User: The target is a phage tail assembly protein, or possibly one domain of it, and the binder is a nanobody of 117 residues. What does the site look like?

Target sequence: MNAVIDPKEFDAAQAAAAKAAAAADPYTYTHKLQKPLDYEGKHYESLTFNWGKLTGNDSIAIEAELTALNQPVIIPSMSAGYLIRMACRACTEPIGVDVIGAMSIRDYNTIRTKARNFLLRSDL
Starting nanobody: QVQLVESGGGLVQAGGSLRLSCAASGISPSRARKAWYRQDPGKQRALVARITTDGITYYDDSVKGRFTISRDNAKNTVHLQMNSLKPEDTAVYYCNAFDRMIGLEYWGQGTQVTVSS

Co-folded model of the target and the binder:
């Protein structure tokens, strides 16, 4: 007689796996600012980026915007202009390039690097 | 193409009121920080009032309590209600918009406000 998995036990295992997967979500990054920012009457201490909500339409829009600025994108992962706009679109708070530009350079570079690494992740 | 068109300027006696309006086209209200600047002859433009995409306002100290900036996103407009006007408020007033995703500023043609004593 082959062992049969208890349906309740299977459902609990499925729920635990889903919770573990959510906790290790490579599609979400929360950045705690090393230097908190006060900008235009708002106080920022952390920002959350949901890379997973981005689609090809976001990439096309970013490239069109940069072309209009005479800053055409050759390689998205090598373009600061692309990466910061990608981060703005992924952010759960409605921020723009002005907020990214106002933060400390260490915070800026960390966020830019996280965006770049998401684009380059071949294991996803 | 982004366009900003001011209206509502003119001549008014001290203590009076004016309402400046700016109609924007070619930029989404959800992306645009709006502002009013003034320019005196021979001087650089100076910020008078600013309103963020979230509705947070800033005023120069010289106009606090007298001027009110507001926006109407459905009409893509920004307004400056100017009360208790003084002769020193005489200037050309410019509508300004900043596209937070593109990172560019846009300017209107300006509207003259003249306050007589």
């Amino acid at each position: 007689m082959n062992a049969v998995i208890d349906p309740k036990e299977f459902d609990a295992a499925q729920a635990a796996a889903a919770k573990a997967a959510a906790a290790a979500d490579p599609y979400t990054y929360t950045h705690k600012l090393q230097k908190p920012l006060d900008y235009e009457g708002k106080h920022y201490e952390s920002l959350t980026f949901n890379w997973g909500k981005l689609t090809g339409n976001d990439s096309i829009a970013i490239e069109a915007e940069l072309t209009a600025l005479n800053q055409p994108v050759i390689i998205p992962s090598m373009s600061a202009g692309y990466l910061i706009r990608m981060a703005c679109r992924a952010c759960t708070e409605p921020i723009g390039v002005d907020v990214i530009g106002a933060m400390s350079i260490r915070d800026y570079n960390t966020i830019r690097t996280k965006a770049r690494n998401f684009l380059l992740r071949s294991d996803l | 193409q982004v366009q900003l068109v001011e209206s509502g300027g003119g001549l008014v006696q001290a203590g009076g009121s004016l309402r400046l309006s700016c109609a924007a086209s070619g930029i989404s209200p959800s992306r645009a920080r709006k502002a009013w600047y003034r320019q005196d002859p021979g001087k650089q433009r100076a910020l008078v009032a600013r309103i963020t995409t979230d509705g947070i306002t800033y005023y120069d100290d010289s106009v606090k309590g007298r001027f009110t900036i507001s926006r109407d996103n459905a009409k893509n407009t920004v307004h400056l209600q100017m009360n208790s006007l003084k002769p020193e408020d005489t200037a050309v007033y410019y509508c300004n918009a900043f596209d937070r995703m593109i990172g560019l500023e846009y300017w209107g043609q300006g509207t003259q406000v003249t306050v007589s004593s």

Reply: The site combines charge with small greasy patches. Y39 and K42 lie in strands, with E40 and G41 in a loop between them. Helices supply K53, E65, L69, R85, C88 and R89, and a loop runs from C91 to G96, leading into V97, D98 and V99. So there are acids at E40, E65 and D98, bases at K42, K53, R85 and R89, and oily surface at L69, P94 and I95. Everything here, structures and outcomes alike, is computed from predicted models and judged at the interface; nothing is measured.

User: The starting nanobody is the first template. How would the I56V/M101F/I102F design bind compared with it?

Reply: It is predicted to bind far more weakly, so the template stays. In the template, I56 in CDR2 lies against target G41 and K42. In CDR3, M101 packs against C88 and R89, I102 rests on E65 and L69, and the backbone of each hydrogen-bonds to R85. The new design has no reliable predicted placement on the target. Perhaps two bulky, rigid rings fit poorly where M101 and I102 sit, though the three substitutions can't be separated.

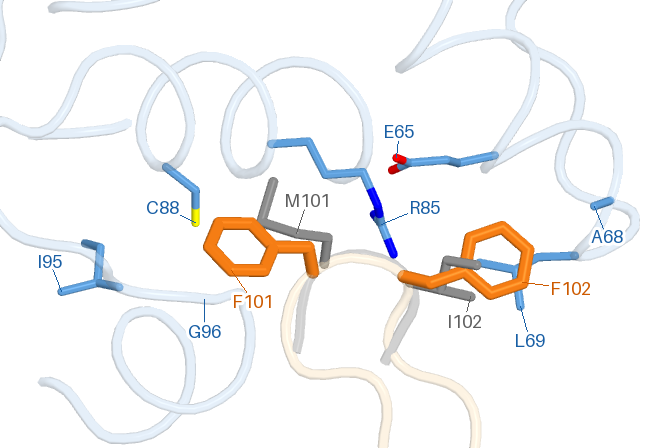
M101F and I102F near target residues E65, L69, R85 and C88, with the old side chains in gray, the new ones in orange and the target in blue. Each close-up shows one of several predicted models, with close polar atoms joined by dashes; only those that persist from model to model count as bonds in the text.

User: How would you characterise binding for I56K/R100L?

Reply: Severely impaired, by prediction, and the template is kept. R100 in CDR3 has its side chain hydrogen-bonded to the backbone of target P94 and forms a salt bridge with D98. Leucine can do neither, which may explain much of the loss. I56K also places a positive charge near K42, so the blame may be shared.

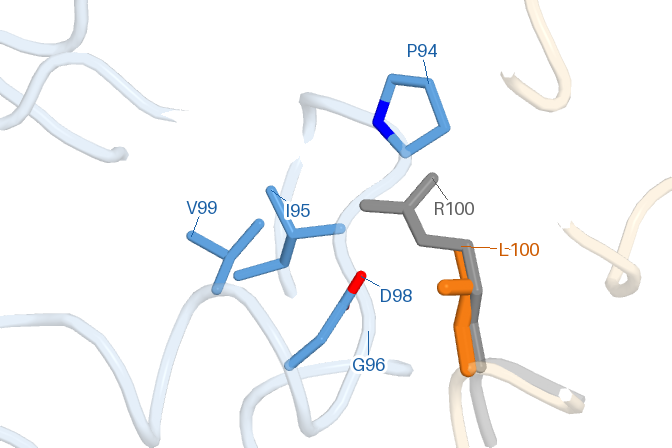
R100L, laid onto the earlier design's pose, beside target residues P94, I95 and D98.

User: Would swapping the template for R50G/D54N improve the hit?

Reply: No, the models expect a large setback. Both residues are in CDR2: R50 forms a salt bridge with target E40, and D54 forms one with K42. Glycine has no side chain and asparagine has no charge, so both attractions disappear, a likely reason that no dependable pose is found. The template is unchanged.

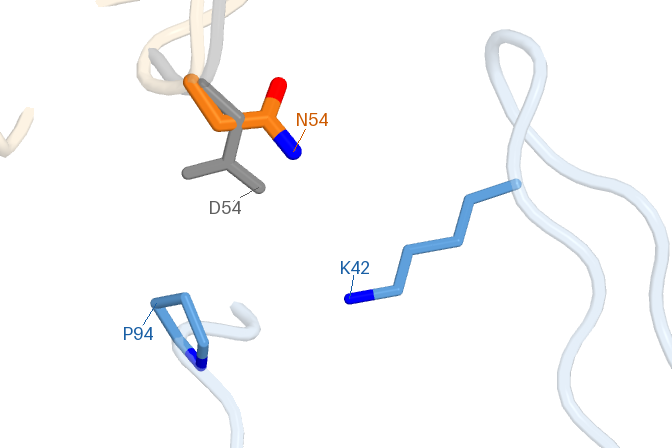
D54N near target residues K42 and P94.

User: Does D54R/F98N/I102L bring about stronger binding than the template?

Reply: No, predicted binding weakens greatly, and the template stands. D54R is the likeliest culprit, since it turns an acid that pairs with K42 into a base that should repel it. F98N also gives up an aromatic ring lying against D98. I102L is a mild change of shape, and its own effect is unknown.

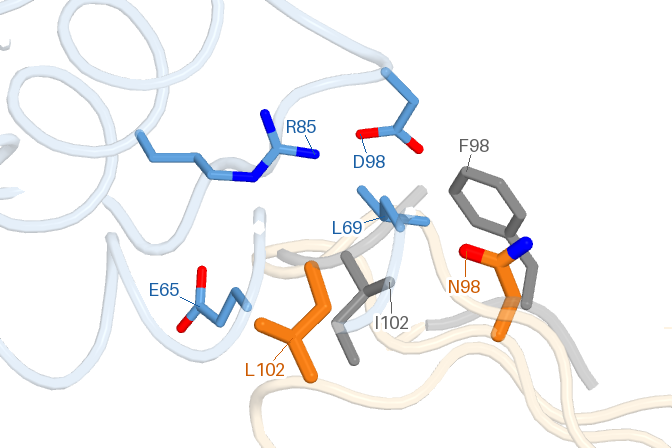
F98N and I102L near target residues E65, L69, R85 and D98.

User: Would R33L/R50F make the binder better?

Reply: Probably not; it looks much worse in the predictions, and the template remains. R33 in CDR1 hydrogen-bonds to target Y39 and shares E40 with R50, each arginine forming a salt bridge to that acid. Leucine and phenylalanine are oily and uncharged, so E40 probably loses both partners.

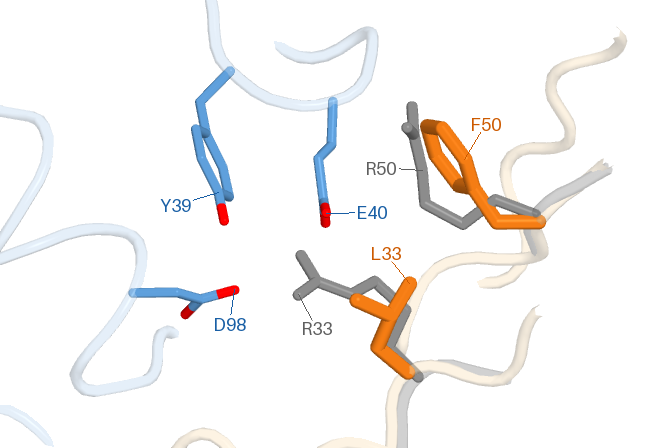
R33L and R50F, laid onto the earlier design's pose, around target residues Y39 and E40.

User: Does R33N/R50Q/F98W render the binder less effective?

Reply: Yes, far less effective, as modelled, so the template holds. This time the replacements for the two arginines are polar, but they are still neutral, and the salt bridges to E40 can't form. That fits the previous result. F98W keeps an aromatic ring near D98, and its separate contribution can't be read.

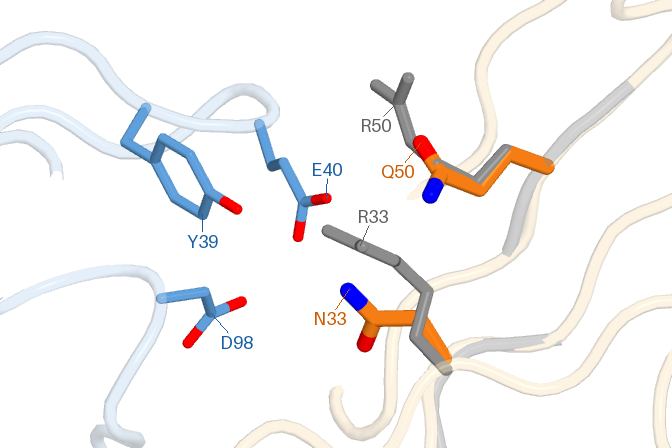
R33N and R50Q, laid onto the earlier design's pose, around target residues Y39 and E40.

User: How would R100Q/I102L/L104D bind relative to the template?

Reply: Much more weakly, according to the prediction, and the template carries on. All three are in CDR3. Glutamine is polar but lacks the charge R100 uses against D98, while L104D puts an acid where leucine had been resting on oily L69. Either could be costly, and the combination doesn't say which matters more.

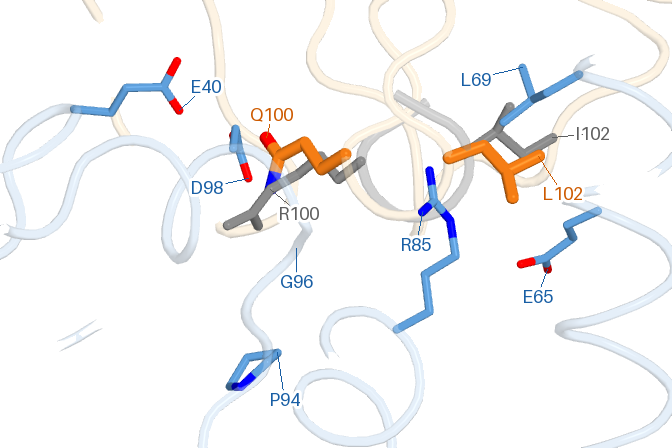
R100Q and I102L, laid onto the earlier design's pose, near target residues E65, L69, P94 and D98.

User: And the binding outcome of F98R/G103M?

Reply: Improved, by prediction, so this design becomes the template. F98 had only lain against D98; R98 hydrogen-bonds to Y39 and forms salt bridges with both E40 and D98. G103 had made only slight contact with V97, whereas M103 packs on V97 and D98. There are costs: R50 lets go of E40, and R100 loses its salt bridge with D98. A positive charge between two acids and a longer oily side chain plausibly outweigh them, but the two substitutions were made together.

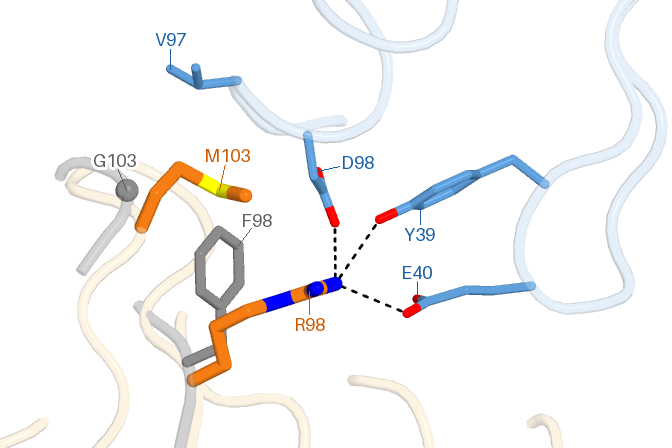
F98R and G103M near target residues Y39, E40, V97 and D98.

User: Starting from that, would S30R/R31Y/E105D be a swap worth making?

Reply: Yes, a predicted improvement, and it becomes the new template. In CDR1, S30 had no steady contact; R30 packs on P94, and its side chain hydrogen-bonds to the backbone of C91. R31 gives up a salt bridge with E65, and Y31 only grazes C88, R89 and I95. Residue 105 touches nothing before or after. R98 also loses its new contacts with Y39, E40 and D98, while T53 and D54 settle against P94. The gain may come from R30's longer reach, though no variant isolates it.

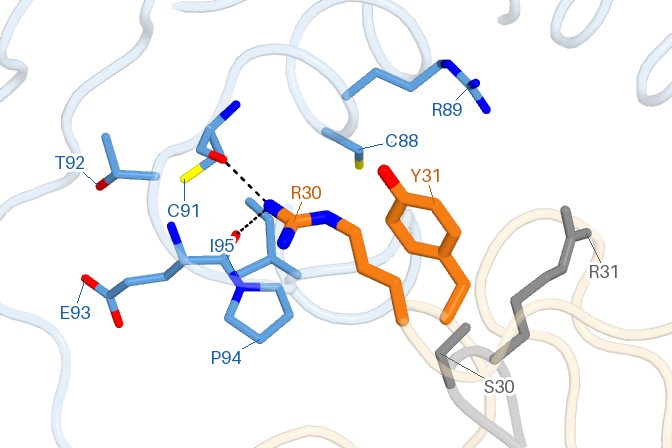
S30R and R31Y near target residues C88, R89, C91, P94 and I95.

User: Does R100S/M101S give stronger binding than this template?

Reply: No, binding is predicted to weaken greatly, and the template stays. R100 is again in a salt bridge with D98, and M101 now packs on E65 as well as R85, C88 and R89. Serine is short and neutral, so it probably can't replace the charge of one or the bulk of the other.

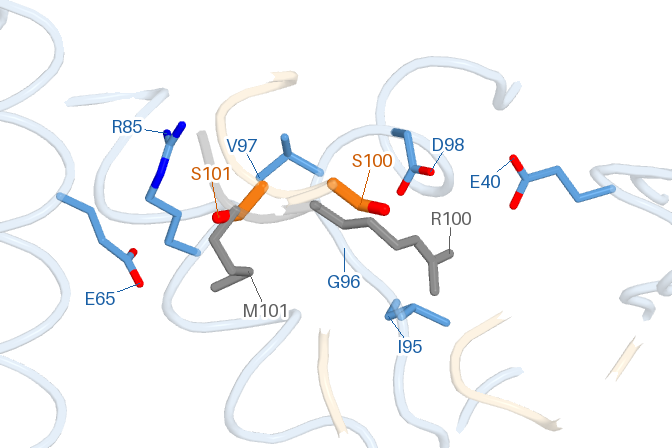
R100S and M101S, laid onto the earlier design's pose, near target residues E65, R85 and D98.

User: Would T53V/M101D/M103R make it better?

Reply: Probably not; the models rate it far worse, and the template is retained. M101D swaps a long, oily side chain for a short acid in a spot that includes E65, which is a plausible problem. M103R also gives up methionine's packing on V97 and D98, while T53V alters a residue resting on P94. Their shares can't be divided.

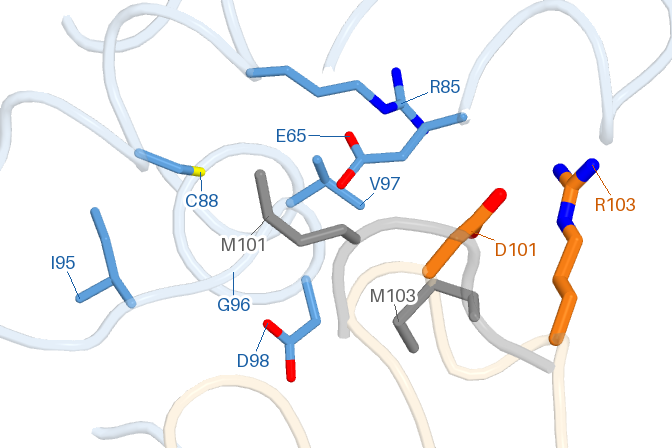
M101D and M103R, laid onto the earlier design's pose, near target residues E65, R85, C88, V97 and D98.

User: Does T53S/Y58K/L104I leave the binder less effective?

Reply: No, more effective, by prediction, and it takes over as the template. The contacts don't explain why. S53 touches P94 more lightly than T53 did, and residues 58 and 104 have no steady target contact before or after; L104 had already lost its early hold on L69.

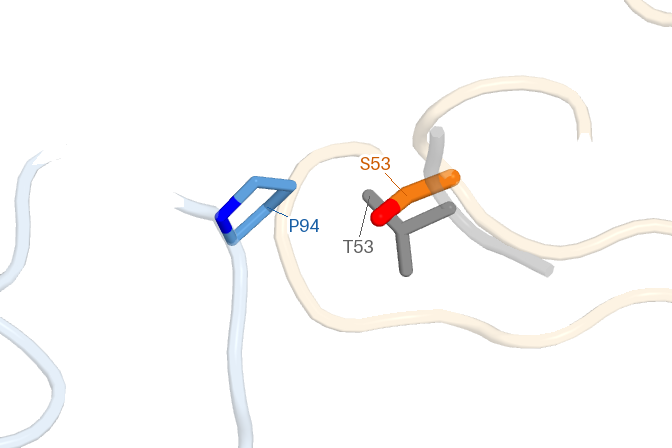
T53S beside target residue P94.

User: How would R30S/K58I/M103G bind compared with this template?

Reply: Far more weakly, as predicted, so the template stays. R30S removes the side chain that packs on P94 and bonds to the backbone of C91, and M103G removes the packing on V97 and D98. Losing reach at both places is a reasonable explanation. K58 had no steady contact to lose.

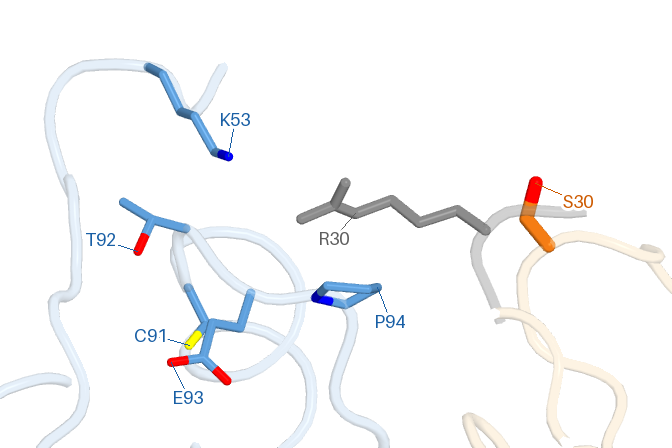
R30S near target residues K53, C91 and P94.

User: What is the outcome for R30L/R100F/M103H?

Reply: Badly impaired binding, in the predictions, and no change of template. Leucine and phenylalanine have bulk but no positive charge, so R30's bond to C91 and R100's salt bridge with D98 are both lost. That is the probable weakness, with M103H an added uncertainty.

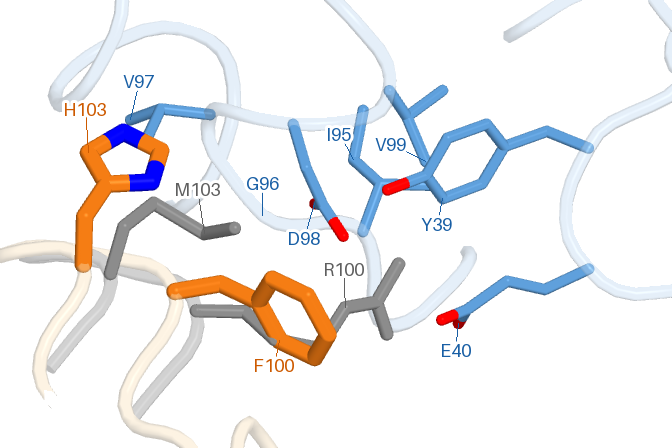
R100F and M103H, laid onto the earlier design's pose, near target residues V97 and D98.

User: Would M101E/I102Y be an improvement on the template?

Reply: No, a large predicted setback, and the template stands. M101E puts an acid close to E65, which may repel it, although R85 and R89 are also nearby. I102Y replaces a compact oily side chain on E65 and L69 with a larger, more polar ring.

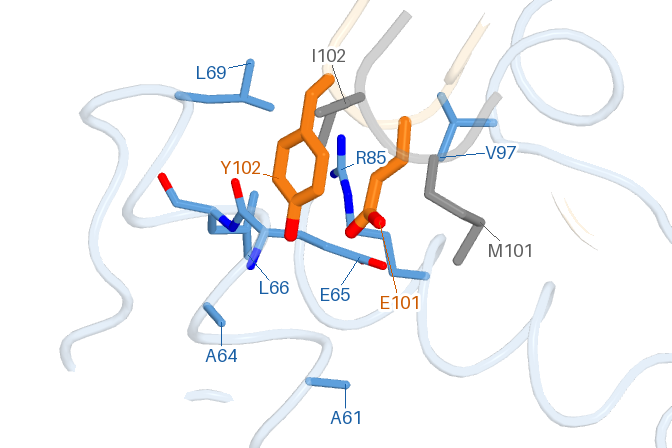
M101E and I102Y, laid onto the earlier design's pose, near target residues E65, L69 and R85.

User: So which design is best overall?

Reply: The one that added T53S/Y58K/L104I to the two earlier gains. It is predicted to be far better than the starting nanobody, with a confidently modelled interface.

Final sequence: QVQLVESGGGLVQAGGSLRLSCAASGISPRYARKAWYRQDPGKQRALVARITSDGITKYDDSVKGRFTISRDNAKNTVHLQMNSLKPEDTAVYYCNARDRMIMIDYWGQGTQVTVSS

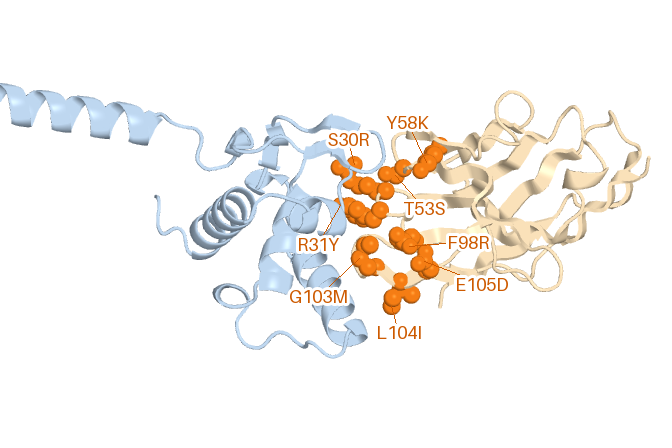
The whole final complex, with the target in pale blue, the binder in pale orange and the side chains that differ from the start as orange spheres.

User: What does this target want from a binder?

Reply: The predictions favor charges matched to the site. Keep R33 facing E40, D54 facing K42, and R100 reaching D98 and the backbone of P94. Every design that replaced one of these fared far worse, whether the newcomer was oily or polar. R50 also belongs near E40, though its contact lapsed in one improved design. At position 30, a long side chain able to hydrogen-bond, such as arginine, suits the C91 and P94 loop.

Between the charges, the predictions favor compact or flexible oily side chains: I56 on G41 and K42, M101 among E65, R85, C88 and R89, I102 on E65 and L69, and M103 on V97 and D98. Avoid acids or serine at 101 and aromatic rings at 101 or 102. Leucine at 102 also appeared only in failed designs, but always beside riskier changes.

Positions 58, 104 and 105 look more tolerant, although L104D was in a failed design. Since every design changed at least two residues, these are well-supported leads, not proof about any single substitution.